Researcher: The target is a SUF system NifU family Fe-S cluster assembly protein from Mycoplasmatota.

Target sequence: MSYFNDESMYREIIIDHTKNPRNIKKPNDDYKKAYLKNPSCGDEITLYVLYDEKENKVKDITYKVSGCSICCASASMMSELFIGKTKEEIDKIIQNFNNMVTGQEYDEDMLGDAISLKGVVNVPPRIKCATLGYKAFQKVIGDSHEM

Starting minibinder: QSLIDYLRSMPADELDRKLFRPFERAFKEAAREARENGDEAGEEAVYRQQAIFLDFFFDLFANQ

Predicted structure:
Amino acid sequence: MSYFNDESMYREIIIDHTKNPRNIKKPNDDYKKAYLKNPSCGDEITLYVLYDEKENKVKDITYKVSGCSICCASASMMSELFIGKTKEEIDKIIQNFNNMVTGQEYDEDMLGDAISLKGVVNVPPRIKCATLGYKAFQKVIGDSHEM
Amino acid sequence: QSLIDYLRSMPADELDRKLFRPFERAFKEAAREARENGDEAGEEAVYRQQAIFLDFFFDLFANQ
């Protein structure tokens, strides 16, 4: 079979994250949370972020996601990318991910397994699915600013 | 052949509604049912079929 090119491997990475979502756990009361739902397709996420104020880093992320394989896999990949990062590093990751799925210049080295989602650029209705977790993170940070 | 040409002529939002959404729903339900029945080989087959479907679906747009 000639399905072992980069594109075929990307689909396997997407399905692996759908089948084996990373960082699934029960959050405690110290996590800040936000909920988002994509109204056009019904994908939804509740994102829980534990922020280390002393180190200025995301200490942990967990989530509850319901939706298509793109949405679920994207949330799983995002959780791996963001743990251990500062808000500034995460802002750059979010910008590069958004650039990738909208056809703009981006840095592959910042995206880890999320590079497997590059084909979403060709499927505009699914861009919102790929970005849902990233938007939920921005909402968590925005809602937390009142502290 | 002519099916591929037909699918490539459809607007992306229509392909999403008529192809992607129904197939993804079906894969999710089939995988859940296989898991609930303890059918590990069946569950794995569903994920393999889903990977093939995703590769096909994204390839519909790869040249345009």

Modeller: All structures and outcomes here are computed, and none is confirmed by experiment.

Researcher: In binder helix 2, D16 contacts the target's P125 and R126, F20 its C68, I70 and R126, and K28 grazes its S66 and G67. Does the binder attach better after D16→F, F20→V and K28→Q?

Modeller: No, it is predicted to attach far less well, with no reliable placement. Losing both a salt bridge to R126 and a large ring may explain it.

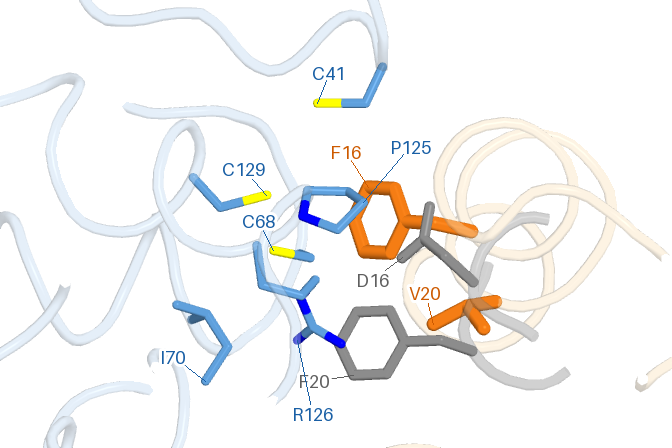
D16→F and F20→V near the target's I70, P125 and R126, with old side chains gray, new ones orange and target residues blue. Only one of the repeated predictions is pictured each time, with dashes for its possible hydrogen bonds; some don't hold up in repeat predictions, and the text doesn't count them.

Researcher: In helix 3, A51 skims the target's R11, E12 and I15, F58 meets its R11, I70, G119 and V123, and F61 its N122 and V123. What comes of A51→D, F58→I and F61→L?

Modeller: A large predicted reduction, and an uncertain binding mode. Smaller side chains may cover this mostly nonpolar patch poorly.

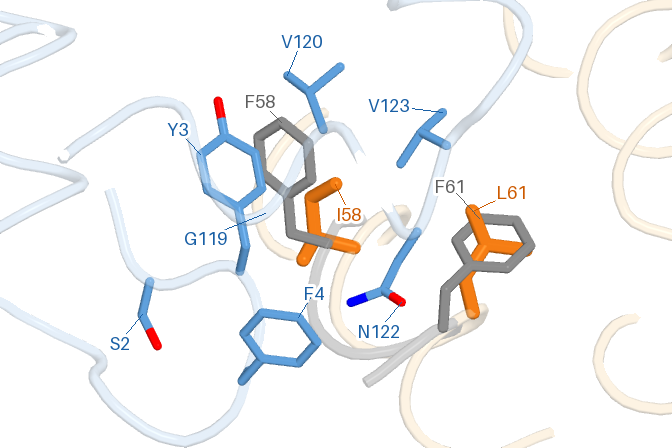
F58→I and F61→L near the target's G119, N122 and V123.

Researcher: D13 grazes the target's P125, R21 hydrogen-bonds to its S40 backbone, and Y47 rests on its I15 and K19. What happens with D13→R, R21→A and Y47→M?

Modeller: Predicted binding decreases sharply. No dependable complex emerges, so the cause is unclear.

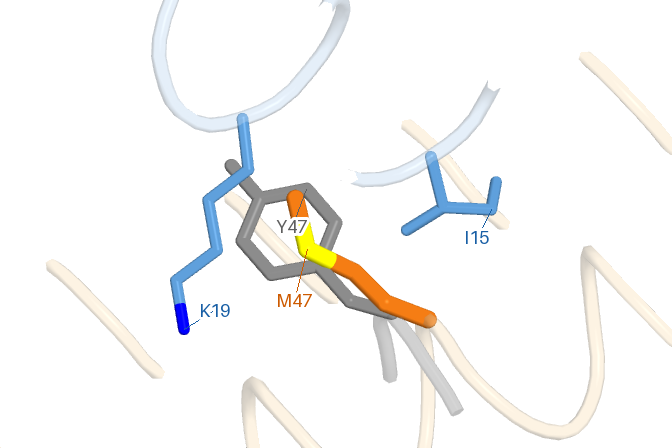
Y47→M beside the target's I15 and K19.

Researcher: E44 forms a salt bridge with the target's K19, which Y47 also touches, while F58 covers its I70 and V123. Do E44→D, Y47→L and F58→L weaken binding?

Modeller: Yes, greatly, in the prediction, and the binder finds no convincing position. The charge is preserved, so the lost rings are plausible suspects.

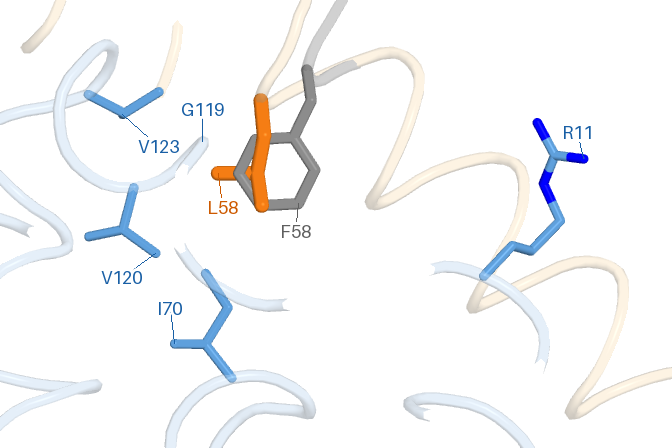
F58→L near the target's I70, G119 and V123.

Researcher: E44 and Y47 meet the target's K19, and D55 pairs with its R11. Do E44→T, Y47→Q and D55→Y make a better binder?

Modeller: No, a far poorer one is predicted. Y55 reaches the target's E7, Y10, R11 and I14 and hydrogen-bonds to its S116 backbone, but that apparently cannot offset losing the K19 and R11 salt bridges and the Y47 ring.

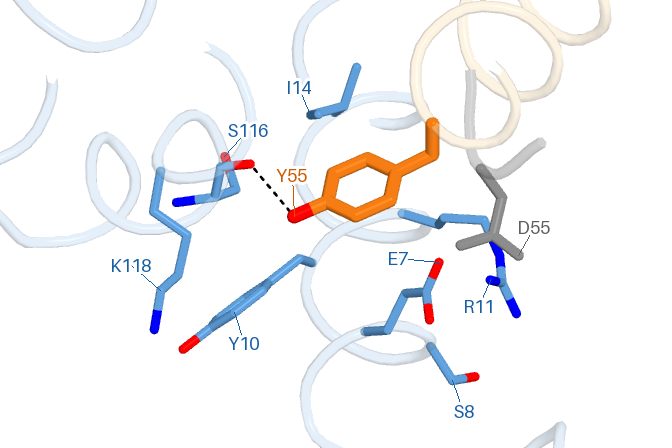
D55→Y among the target's Y10, R11, I14 and S116.

Researcher: D13 lies at the edge of the target's P125, and F58 and F61 share its V123. Should D13→L, F58→D and F61→T bind worse?

Modeller: Yes, worse is expected. L13 rests on the target's P125 and T61 keeps V123. D58 pairs with R11 but gives up I70, G119 and V123, probably a poor exchange.

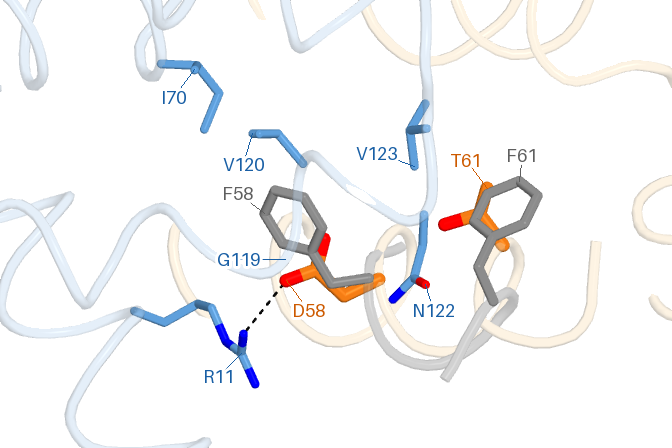
F58→D and F61→T near the target's R11, I70 and V123.

Researcher: F20 and F58 both touch the target's I70, and R21 its S40 and C41. Is attachment better after F20→E, R21→L and F58→L?

Modeller: No, it is modelled as much weaker, without a trustworthy arrangement. A carboxylate likely suits the surface around I70 poorly.

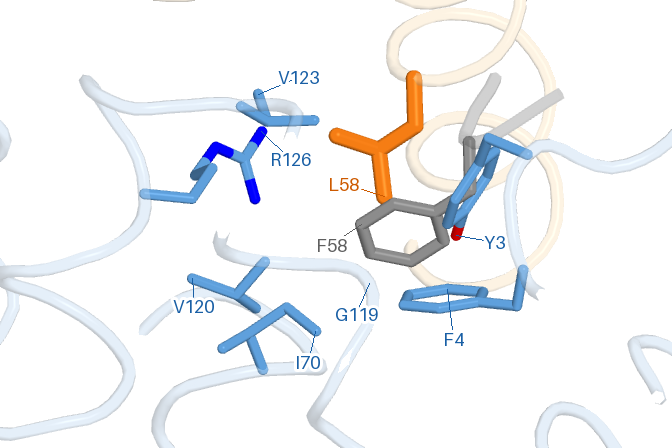
F58→L near the target's I70, V120 and V123.

Researcher: F20 covers the target's C68 and I70, L54 its R11 and I15, and A62, in a loop, brushes its N122. What follows from F20→L, L54→V and A62→T?

Modeller: A steep predicted reduction, with the placement unresolved. Shrinking two hydrophobic side chains may leave gaps.

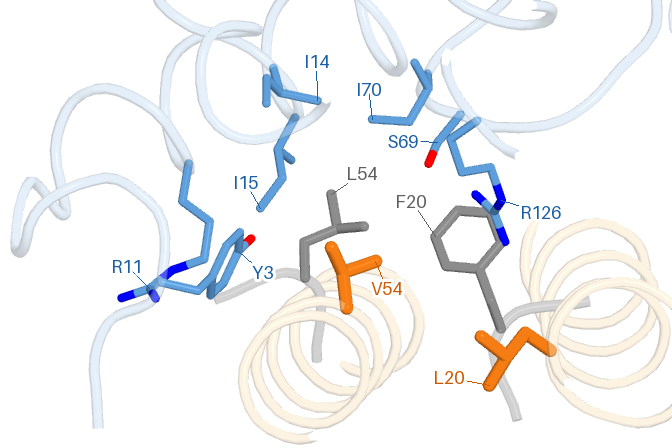
L54→V and F20→L near the target's R11, I15 and I70.

Researcher: A12 touches the target's P125, D55 pairs with its R11, and F57 leans on its V123. What happens with A12→D, D55→M and F57→Y?

Modeller: Predicted binding increases, and this design becomes the current lead. D12 and Y57 keep those partners, M55 reaches the target's E7, and Y47 shifts from I15 to T18. Flexible, uncharged methionine may fit this helix face better, though the replacements share the credit.

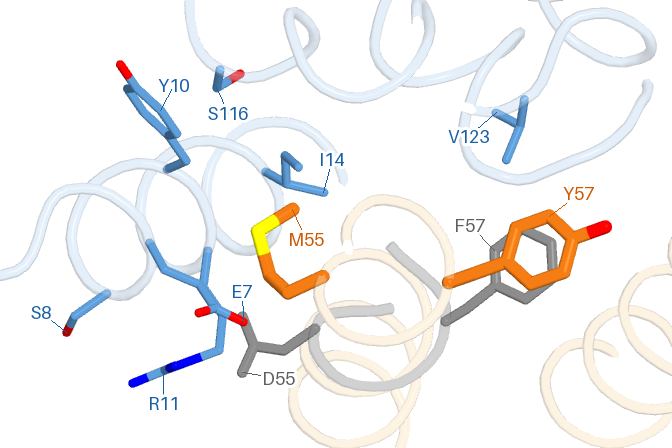
D55→M and F57→Y near the target's E7, R11 and V123.

Researcher: Now Y47 meets the target's T18 and K19, A51 its I15, and F58 its I70, G119, V120 and V123. Do Y47→V, A51→V and F58→M bind more poorly than the current lead?

Modeller: Yes, according to the prediction. All three keep their partners and V51 gains more, but F20 leaves the target's C68 and I70, which may be the cost.

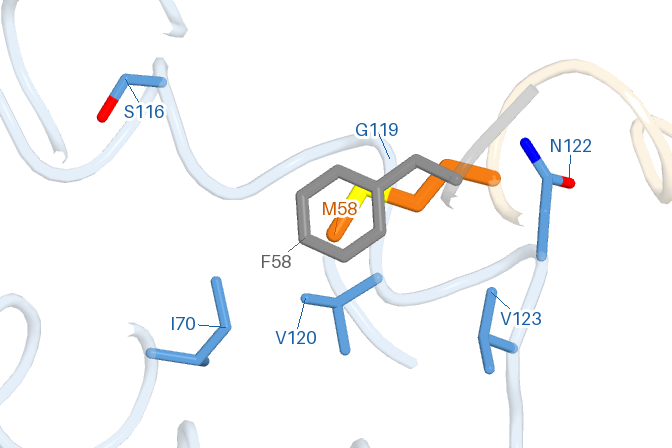
F58→M among the target's I70, G119, V120 and V123.

Researcher: R21 sits near the target's like-charged R126, R48 pairs with its E12, and F58 covers its I70. Do R21→Q, R48→E and F58→M give a better binder?

Modeller: No, a much poorer one is computed. E48 pairs with the target's K19 and M58 keeps its contacts, but the binder shifts. F20 leaves C68 and I70, and E24 loses its hydrogen bond to the S69 backbone, probably outweighing any relief of repulsion.

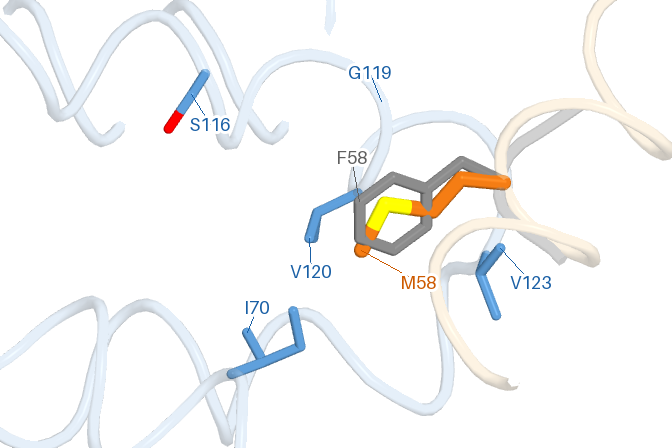
F58→M beside the target's I70, V120 and V123.

Researcher: E44 pairs with the target's K19, while I52 and F61 now only brush its R11 and N122, respectively. Should E44→D, I52→E and F61→H bind worse?

Modeller: No, this design should bind far better, by prediction, and becomes the current lead. D44 keeps the salt bridge, E52 and H61 remain peripheral, and D59 is no longer near the target's like-charged E7. Polar side chains may suit the rim, but the contacts hardly explain so large a gain.

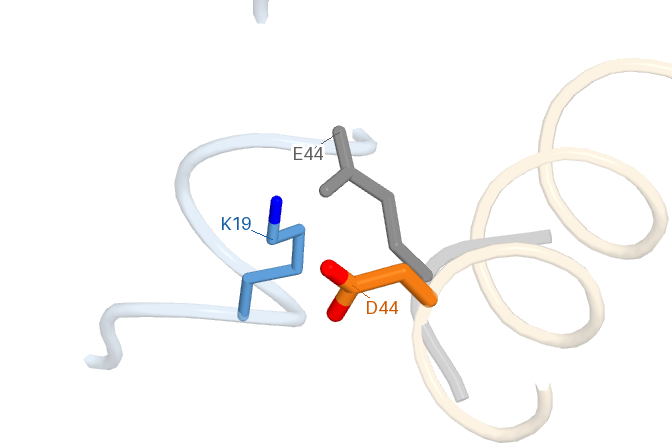
E44→D beside the target's K19.

Researcher: D12 touches the target's P124 and P125, M55 its E7, Y10 and R11, and R25 has no lasting partner. Does attachment improve with D12→A, R25→A and M55→D?

Modeller: No, it is predicted to weaken. D55 regains the salt bridge to the target's R11 but loses E7 and Y10, A12 loses P124, and R48 stops pairing with E12. Broader coverage may matter more than the restored pair.

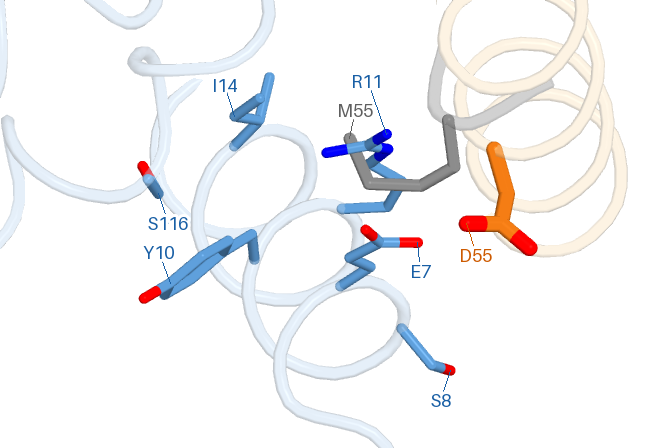
M55→D near the target's E7, Y10 and R11.

Researcher: F20 and F58 flank the target's I70, and D44 pairs with its K19. What is the outcome of F20→L, D44→G and F58→M?

Modeller: A large computed reduction. L20 keeps only the target's R126, M58 loses I70, and G44 has no stable contact. Uncovering I70 and breaking the salt bridge probably both hurt.

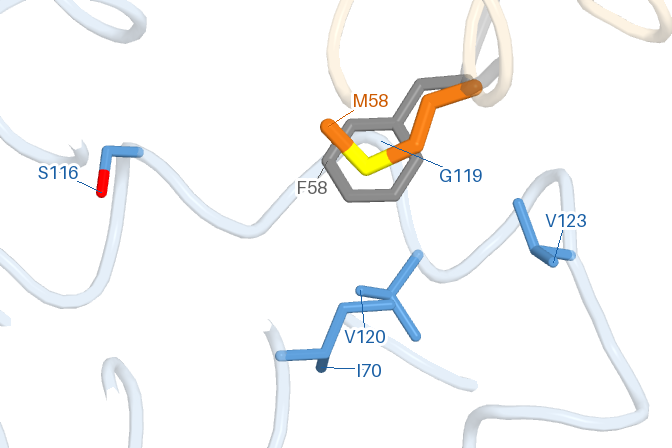
F58→M near the target's I70, G119 and V123.

Researcher: D12 meets the target's P124 and P125, M55 its E7, Y10 and R11, and Y57 its V123. What happens with D12→P, M55→D and Y57→I?

Modeller: Modelled binding decreases. I57 keeps the target's V123, but P12 loses P124. D55 pairs with R11 while sitting near E7, whose negative charge may repel it.

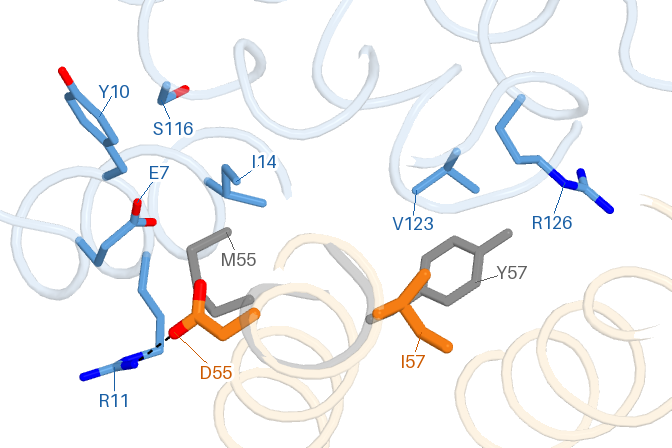
M55→D and Y57→I near the target's E7, R11 and V123.

Researcher: D44 and Y47 hold the target's K19, and L54 now rests on its I70. Do D44→M, Y47→D and L54→Y bind more poorly?

Modeller: Yes, far more poorly, as predicted binding goes. D47 takes over the salt bridge but loses the target's T18, M44 disengages, and Y54 hydrogen-bonds to the S69 backbone, while Q50 loses S69. New polar contacts apparently cannot replace the original fit.

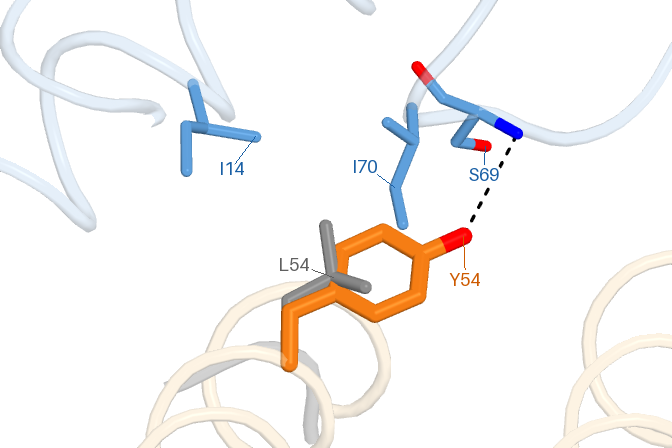
L54→Y beside the target's S69 and I70.

Researcher: R48 pairs with the target's E12, A51 sits against its I14 and I15, and L54 against its I70. Do R48→H, A51→N and L54→I make a better binder?

Modeller: No, the prediction is much poorer. H48 loses the salt bridge, N51 trades the target's I14 for R11, and I54 only skims I70. A polar amide beside I15 and looser packing could both contribute.

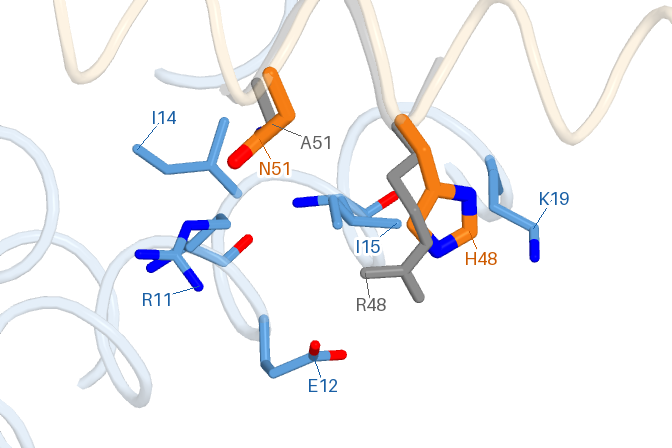
A51→N and R48→H near the target's E12, I14 and I15.

Researcher: D12 touches the target's P124 and P125, E52 grazes its R11, and M55 spans its E7, Y10 and R11. Should D12→L, E52→K and M55→L bind worse?

Modeller: Yes, worse is expected. L12 keeps both target prolines, though D16 loses P125, and L55 trades E7 for I14. K52 puts a positive charge near R11, which may be unfavorable.

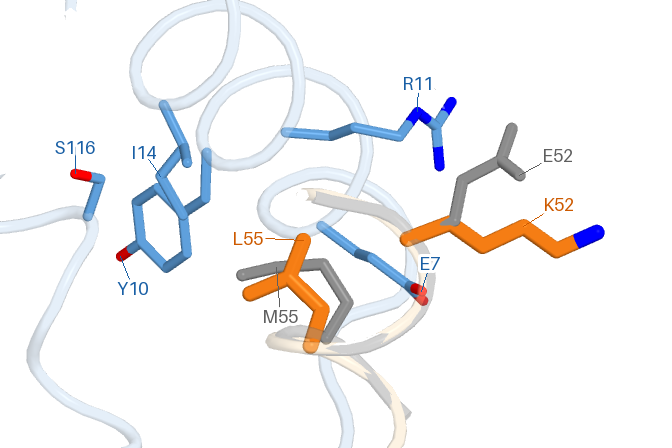
M55→L and E52→K near the target's E7, R11 and I14.

Researcher: K28 brushes the target's G67, D44 pairs with its K19, and L54 covers its I70. Does the binder attach better after K28→L, D44→S and L54→K?

Modeller: No, predicted attachment falls steeply, and no credible complex forms. A charge against I70 and a lost salt bridge are likely liabilities.

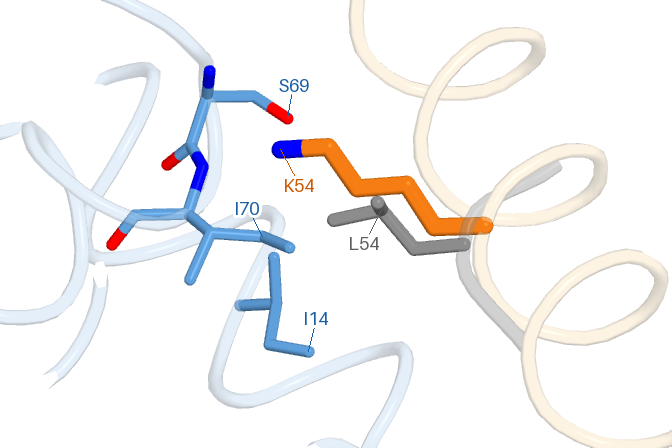
L54→K near the target's I14, S69 and I70, overlaid on the earlier design's pose.

Researcher: Which design is best overall?

Modeller: The current lead, carrying A12→D, E44→D, I52→E, D55→M, F57→Y and F61→H. It has a confidently modelled interface and is predicted to bind far better than the start.

Final sequence: QSLIDYLRSMPDDELDRKLFRPFERAFKEAAREARENGDEAGEDAVYRQQAEFLMFYFDLHANQ

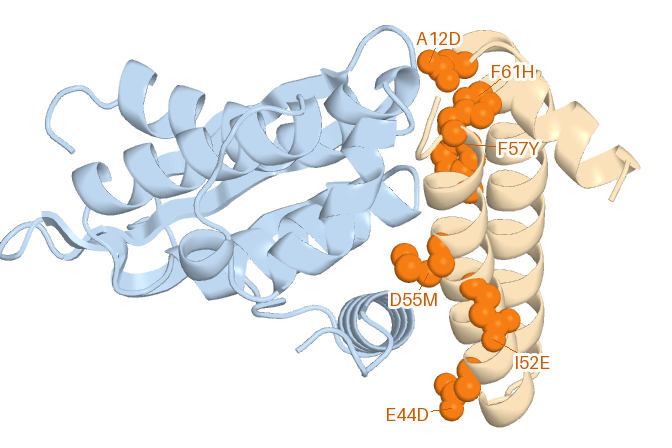
The final complex, with the target pale blue, the binder pale orange and side chains differing from the start as orange spheres.

Researcher: What does this target want from a binder?

Modeller: Replacements always come in groups, so individual preferences are inferred. The predictions favor a hydrophobic center, with the binder's F20, L54 and F58 around the target's I70, and F58 extending to G119, V120 and V123. Along the target's helix from E7 to K19, they favor methionine at binder position 55, small A51 and aromatic Y47.

Around that center, they favor an acid at binder position 44 for the target's K19, D16 for its R126 and R48 for its E12. The binder's E24 hydrogen-bonds to the target's S69 but is never varied. The best design also has D12 against the target's prolines, Y57 on its V123, and polar E52 and H61 at the rim.

The predictions argue against removing the rings at binder positions 20, 47 and 58, placing charges against the target's I70, or giving up nonpolar coverage for an extra salt bridge.